# Fitting a minibinder to KhpA

An aspartate in a loop is the lone acidic residue of this site on KhpA, a bacterial RNA-binding protein. Beside it lies a largely hydrophobic helical surface, edged with arginine and lysine.

Target sequence: MKEMIEIIARALVDQPDAVSVTEINGSYTSIIELRVAKQDIGKIIGKQGRTADALRTLLNAASSKAKTRSRLEIID

Starting binder, 76 residues long: SLNEVRIYRGRFERIAAETRSPEVKKAANALVLIADGIIARLESLTGPAGRRLADRIASGAAKAFRGMYEYLLANQ

Predicted complex (target, then binder):
């Protein structure tokens, strides 16, 4: 799941080496933090936020199969 | 390869059109949007170094898309 987000993010951005994905396990949910270079944040968000929404959709689908709750946080 | 990414885009598009699962349809549509973003980035990479990078990125993306495709087929 974390690897999926990492691969996709690196394919979308201009500085793939600045992409970092960290999973933080909490009591209720896991948080997937996606870090990208500041100038790449728009490529992750996408027009009208559609790319970020798509990434969250994929994470929710994978989390539902694994019977876990996960949340994507996009950080520059 | 970029061709592999395009093939998976078409496969996700077909799943989105044919599935009877609202959840699978939502995930497949998300993958089409993500694939379009990746294709745009890969097409922007030019020159010998750019093409080598694009090939590496495309290979990773195609592998991730294969796993997601298999997941969607199993759940539609």

All the structures and effects on binding described here are computed, and none is measured at the bench. Each mutant alters the binder and is compared with the incumbent, the best design so far.

## Helix 2 and the middle of the site

Is complex formation favoured or disfavoured by changing alanine 30 to leucine and isoleucine 34 to valine?

Prediction: Strongly disfavoured. In the starting binder, Ala30 rests on the target's Ala54, Thr57 and Leu58, while Ile34 meets the target's Ile8, Ala54, Leu55 and Leu58. The mutant cannot be placed reliably. Leucine may crowd one spot, or valine underfill the other, but their effects cannot be separated.

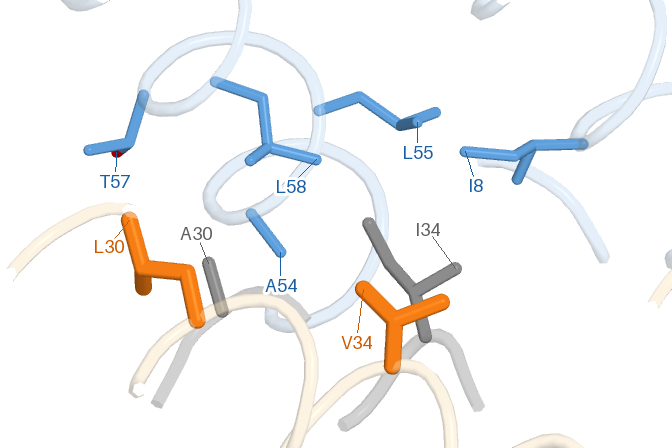
Alanine 30 to leucine and isoleucine 34 to valine near target Ala54 and Leu58, with old side chains gray, new ones orange and target residues blue. Throughout, dashed lines are the polar contacts of just the one model drawn; the text goes by what most predictions agree on, which may be fewer bonds.

What happens to affinity on changing isoleucine 34 to leucine?

Prediction: Affinity rises, and this mutant becomes the incumbent. Leu34 touches the same target residues: Ile8, Ala54, Leu55 and Leu58. Leucine branches farther from the backbone, which may suit the helix or this hydrophobic patch.

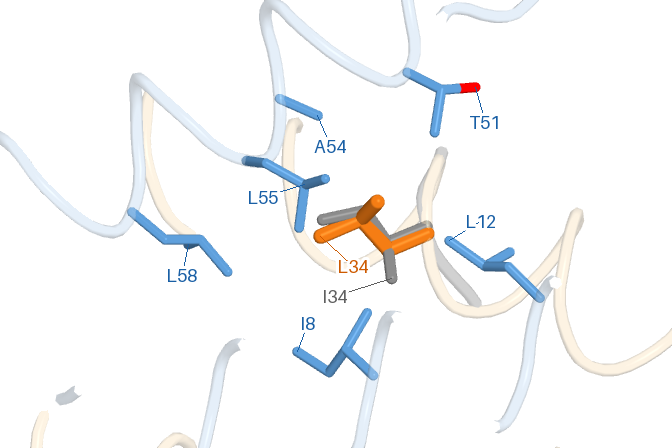
Isoleucine 34 to leucine among target Ile8, Ala54, Leu55 and Leu58.

Does changing leucine 33 to methionine bring stronger binding than the incumbent's?

Prediction: No, binding weakens sharply. The side chain keeps target Arg50 but trades target Thr51 for Ala54. Elsewhere, binder Lys26 leaves target Thr57, and binder Arg41 gains hydrogen bonds to the target backbone at Arg10 and Ala11. These mixed shifts do not readily explain so large a loss.

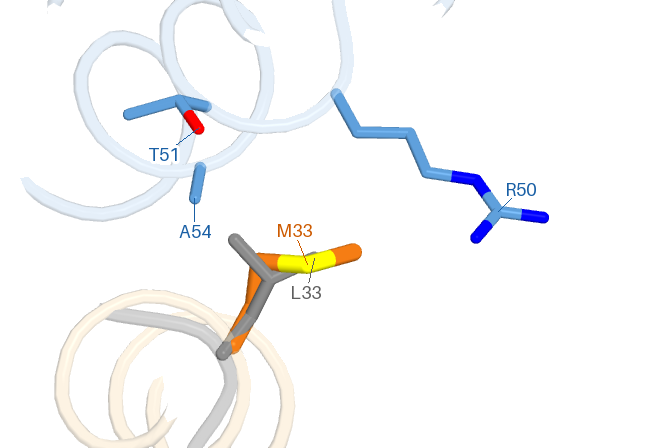
Leucine 33 to methionine beside target Arg50, Thr51 and Ala54.

## Where helices 2 and 3 meet the target

How is the bound state affected by changing alanine 27 to threonine and isoleucine 57 to glutamine?

Prediction: It is stabilised, and both changes are carried forward. On helix 2, Thr27 settles against target Ala61, which alanine only grazes. On helix 3, Gln57 keeps isoleucine's contact with target Ala11, and its amide adds a hydrogen bond to the backbone of target Arg10. Binder Ile38 also gains target Ile8, and binder Met68 gains target Leu58, while binder Ala64 loses target Ile7. Either change, or both, could supply the benefit.

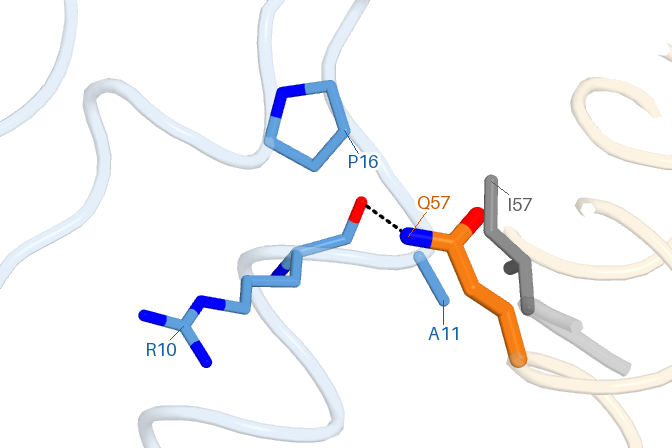
Isoleucine 57 to glutamine beside target Arg10 and Ala11.

Does changing isoleucine 38 to valine and alanine 61 to isoleucine favour or disfavour the complex?

Prediction: Neither, so the incumbent stays. Binder Val38 keeps target Ala11 and Leu12 but loses target Ile8. Binder Ile61 reaches the target's Ile7, Ile8 and Ala11, where alanine only brushes Ile7. Added bulk on one helix may offset its removal from the other.

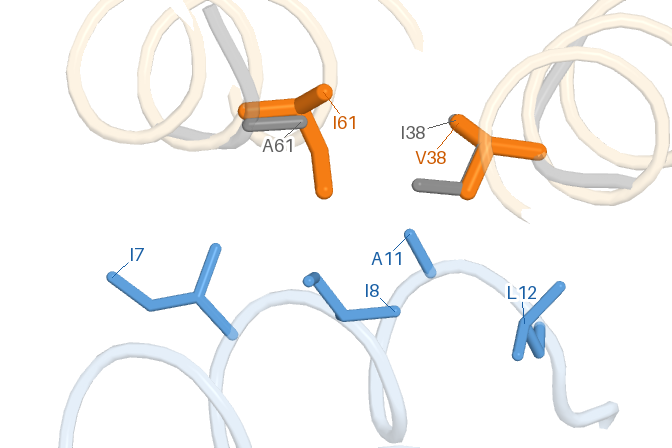
Isoleucine 38 to valine and alanine 61 to isoleucine near target Ile7, Ile8, Ala11 and Leu12.

How does affinity respond to changing methionine 68 to glutamate?

Prediction: It holds about steady, and methionine is retained. Both side chains reach from helix 3 to target Met4 and Leu58, although binder Leu34 loses target Leu58 in the mutant. Glutamate's methylene groups may stand in for part of methionine's nonpolar surface.

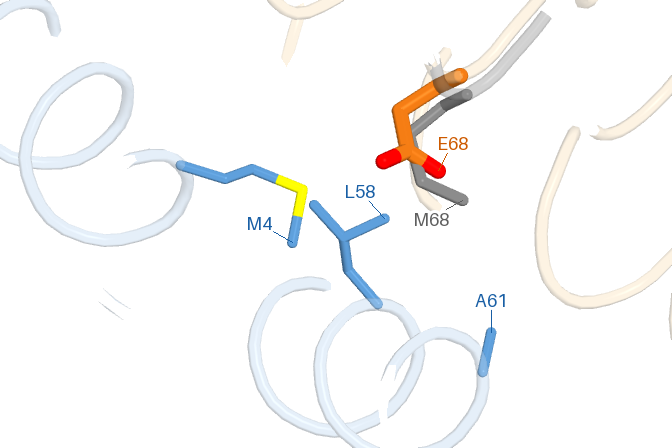
Methionine 68 to glutamate near target Met4, Leu58 and Ala61.

## The rim and the target's loop

Is binding stronger after changing leucine 33 to glutamate?

Prediction: No, it roughly matches the incumbent's. Glu33 lies against target Arg50 and Ala54 rather than Arg50 and Thr51, forming no salt bridge despite the opposite charge. Methionine has those same partners and fares much worse, so the exchange of partners alone cannot explain either result.

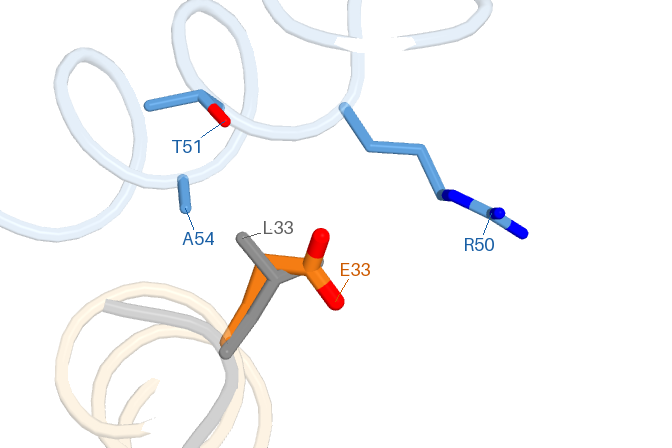
Leucine 33 to glutamate beside target Arg50, Thr51 and Ala54.

What does changing arginine 41 to tyrosine and tyrosine 71 to aspartate do to the bound state?

Prediction: It is greatly destabilised. Arg41, on helix 2, touches target Leu12, hydrogen bonds to the backbone of target Val13 and forms a salt bridge with target Asp14. Tyr41 contacts the same residues and hydrogen bonds to Val13 and Asp14, but lacks the charge. On helix 3, Asp71 replaces tyrosine's packing against target Lys65 with a salt bridge. Binder Ile38 also loses target Ile8. The cost may come from losing arginine's charge, the ring at 71, or both.

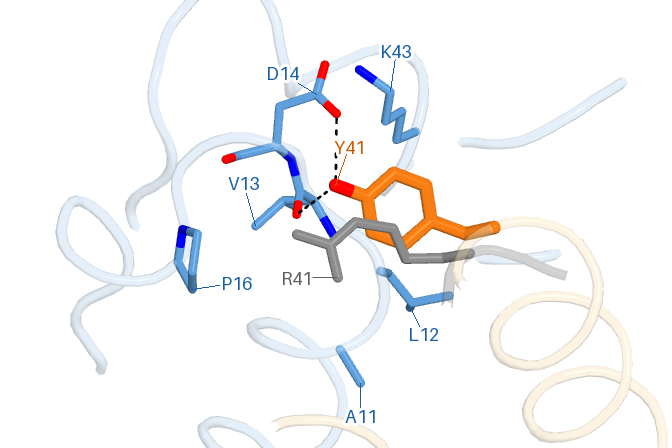
Arginine 41 to tyrosine beside target Leu12, Val13 and Asp14.

Is complex formation helped or hindered by changing leucine 33 to tyrosine and tyrosine 71 to leucine?

Prediction: It is essentially unaffected, and neither change is kept. Position 33 still meets target Arg50 and Thr51, and position 71 still meets target Lys65. Binder Ile38 loses target Ile8, and binder Met68 loses target Leu58, without evident net cost. Either a ring or an aliphatic group can apparently lie along these long basic side chains.

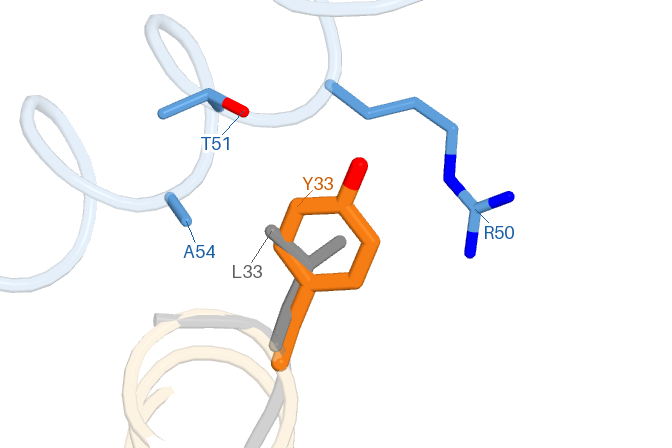
Leucine 33 to tyrosine beside target Arg50 and Thr51.

What becomes of affinity on changing arginine 41 to tryptophan?

Prediction: It falls steeply. No dependable bound arrangement emerges, so the new contacts are unknown. Tryptophan cannot reproduce arginine's salt bridge with target Asp14. Together with the tyrosine mutant, this suggests that the loop prefers a flexible, positive hydrogen bond donor to a bulky ring.

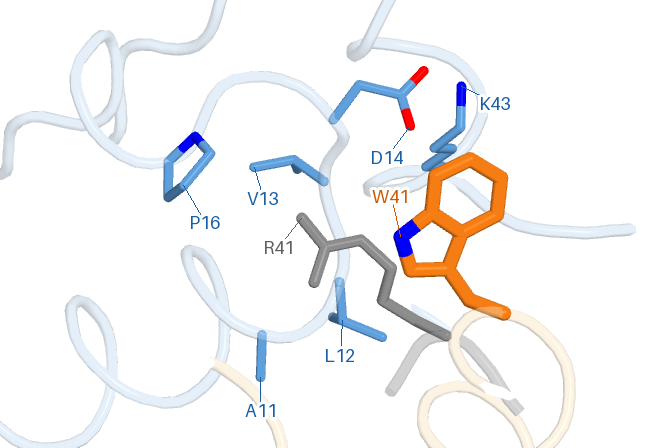
Arginine 41 to tryptophan near target Leu12, Val13 and Asp14.

## Around the target's Ile8 and Leu12

Does changing leucine 34 to arginine strengthen binding?

Prediction: No, binding weakens greatly, and the mutant's position on the target is uncertain. Leu34 sits among the target's Ile8, Ala54, Leu55 and Leu58. Arginine would probably bury a long, charged side chain there with nothing to neutralise it.

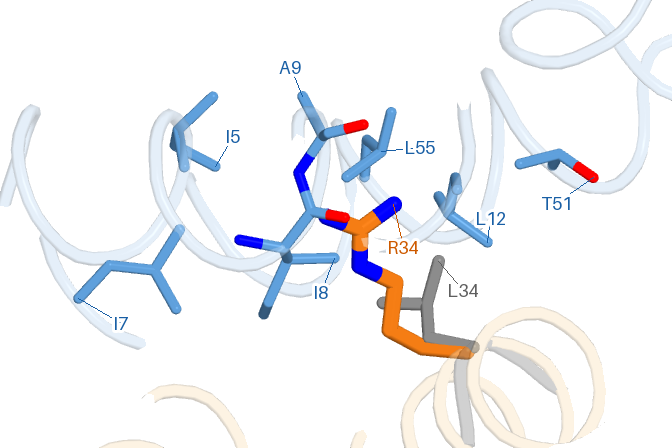
Leucine 34 to arginine, overlaid on the incumbent's pose, near target Ile8, Leu12 and Leu55.

How would you characterise the bound state after changing glycine 37 to arginine?

Prediction: It is practically unaltered, and glycine stays. Arg37 leans from helix 2 onto target Leu12, which glycine scarcely reaches. There seems to be room for arginine here, though the added contact brings no clear gain.

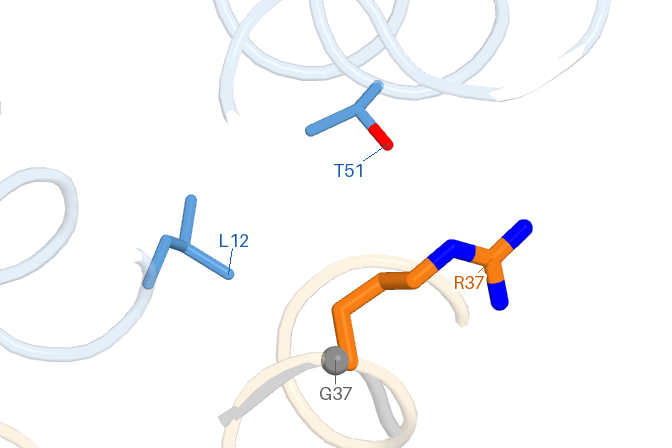
Glycine 37 to arginine near target Leu12 and Thr51.

Is the complex favoured or disfavoured by returning leucine 34 to isoleucine?

Prediction: Neither, so leucine remains. Ile34 keeps target Ala54, Leu55 and Leu58, while both it and binder Ile38 lose target Ile8. Leucine's earlier advantage does not reappear with Thr27 and Gln57 in the binder. The preference may depend on context, but the contacts do not show why.

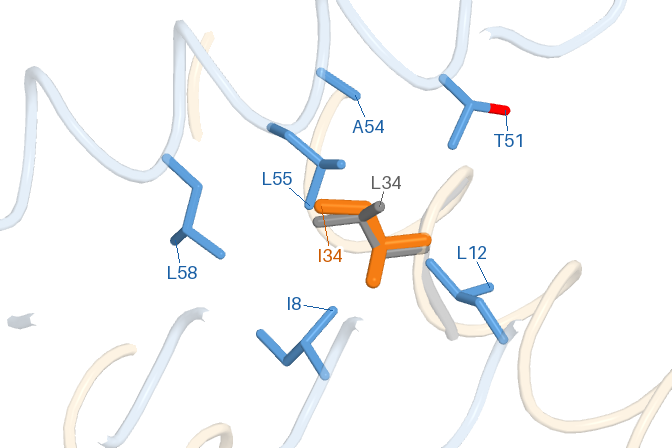
Leucine 34 to isoleucine among target Ile8, Ala54, Leu55 and Leu58.

What happens to affinity on changing alanine 64 to valine?

Prediction: It rises, making this mutant the incumbent. Ala64, on helix 3, only skims target Met4, whereas valine nestles against the target's Met4, Ile7 and Ile8, plausibly filling spare hydrophobic space. Binder Phe65 gains target Ile8, and the backbone of binder Gly67 hydrogen bonds to target Lys65. Binder Met68 exchanges target Met4 for Ala61, and binder Leu31 leaves target Leu58.

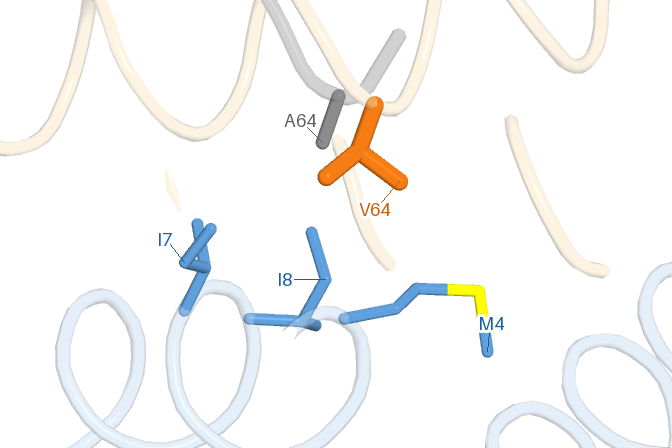
Alanine 64 to valine against target Met4, Ile7 and Ile8.

## The flanks of the helices

Does changing leucine 33 to asparagine give tighter binding than the incumbent's?

Prediction: No, binding is about equal, and leucine is kept. Asn33 touches target Ala54 in place of target Arg50 and Thr51, suggesting that leucine's contacts here are dispensable.

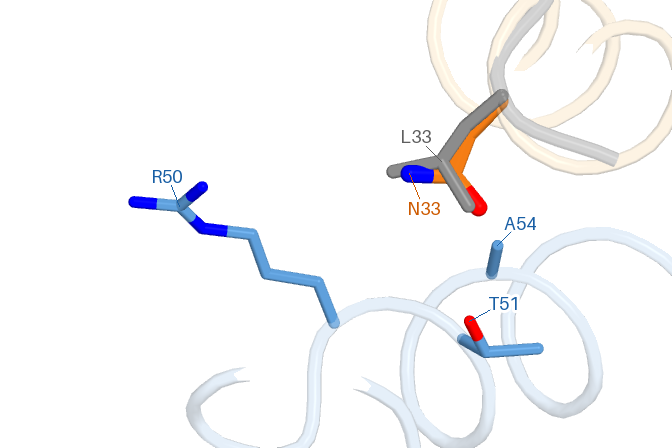
Leucine 33 to asparagine beside target Arg50, Thr51 and Ala54.

How does the bound state fare on changing lysine 26 to serine and glycine 60 to leucine?

Prediction: It is much the same, and neither change is adopted. On helix 2, the short Ser26 gives up most of lysine's contact with target Thr57. On helix 3, Leu60 rests on target Ile7, which glycine hardly meets. The effects may cancel, or both may be small.

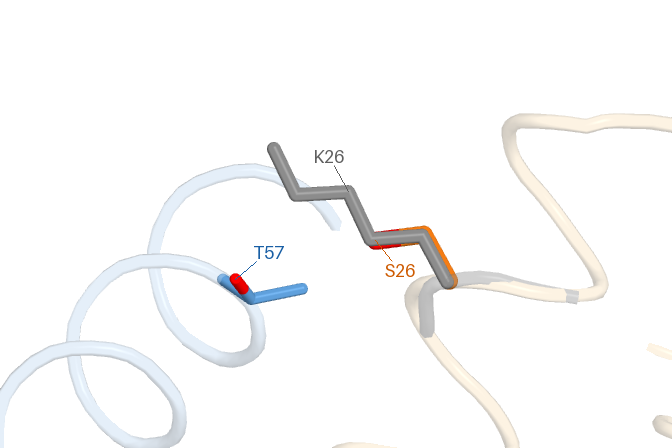
Lysine 26 to serine beside target Thr57.

## The whole interface

The best design overall combines alanine 27 to threonine, isoleucine 34 to leucine, isoleucine 57 to glutamine and alanine 64 to valine. It is predicted to bind far better than the start, with a confidently modelled interface.

Final sequence: SLNEVRIYRGRFERIAAETRSPEVKKTANALVLLADGIIARLESLTGPAGRRLADRQASGAAKVFRGMYEYLLANQ

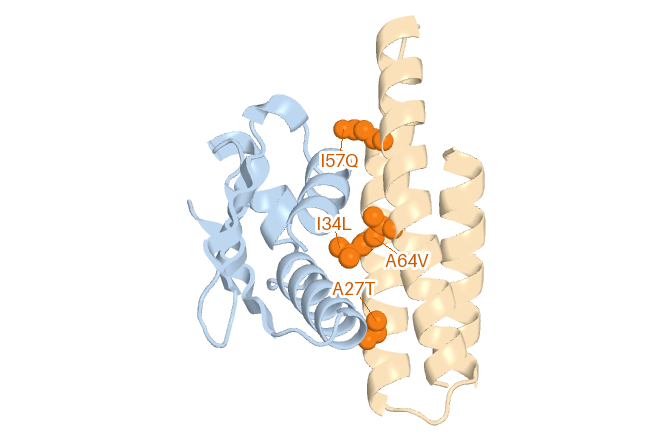
The final complex, with the target pale blue, the binder pale orange and side chains that differ from the start as orange spheres.

The predictions favour an aliphatic centre. Binder Leu34 covers target Ile8, Ala54, Leu55 and Leu58, binder Ile38 covers target Ile8, Ala11 and Leu12, and binder Val64 covers target Met4, Ile7 and Ile8.

Near the loop, they favour flexible hydrogen bond donors. In the final model, binder Arg41 bonds to the target backbone at Arg10 and Val13, without its earlier salt bridge to Asp14. Binder Gln57 also bonds to the backbone of target Arg10, though its benefit is seen only together with threonine at 27.

Binder positions 37 and 68 each tolerate a charged replacement, and position 33 accepts several kinds of side chain. The predictions argue against arginine at 34, tryptophan at 41 and methionine at 33, and against pairing Leu30 with Val34 or Tyr41 with Asp71 in the binder.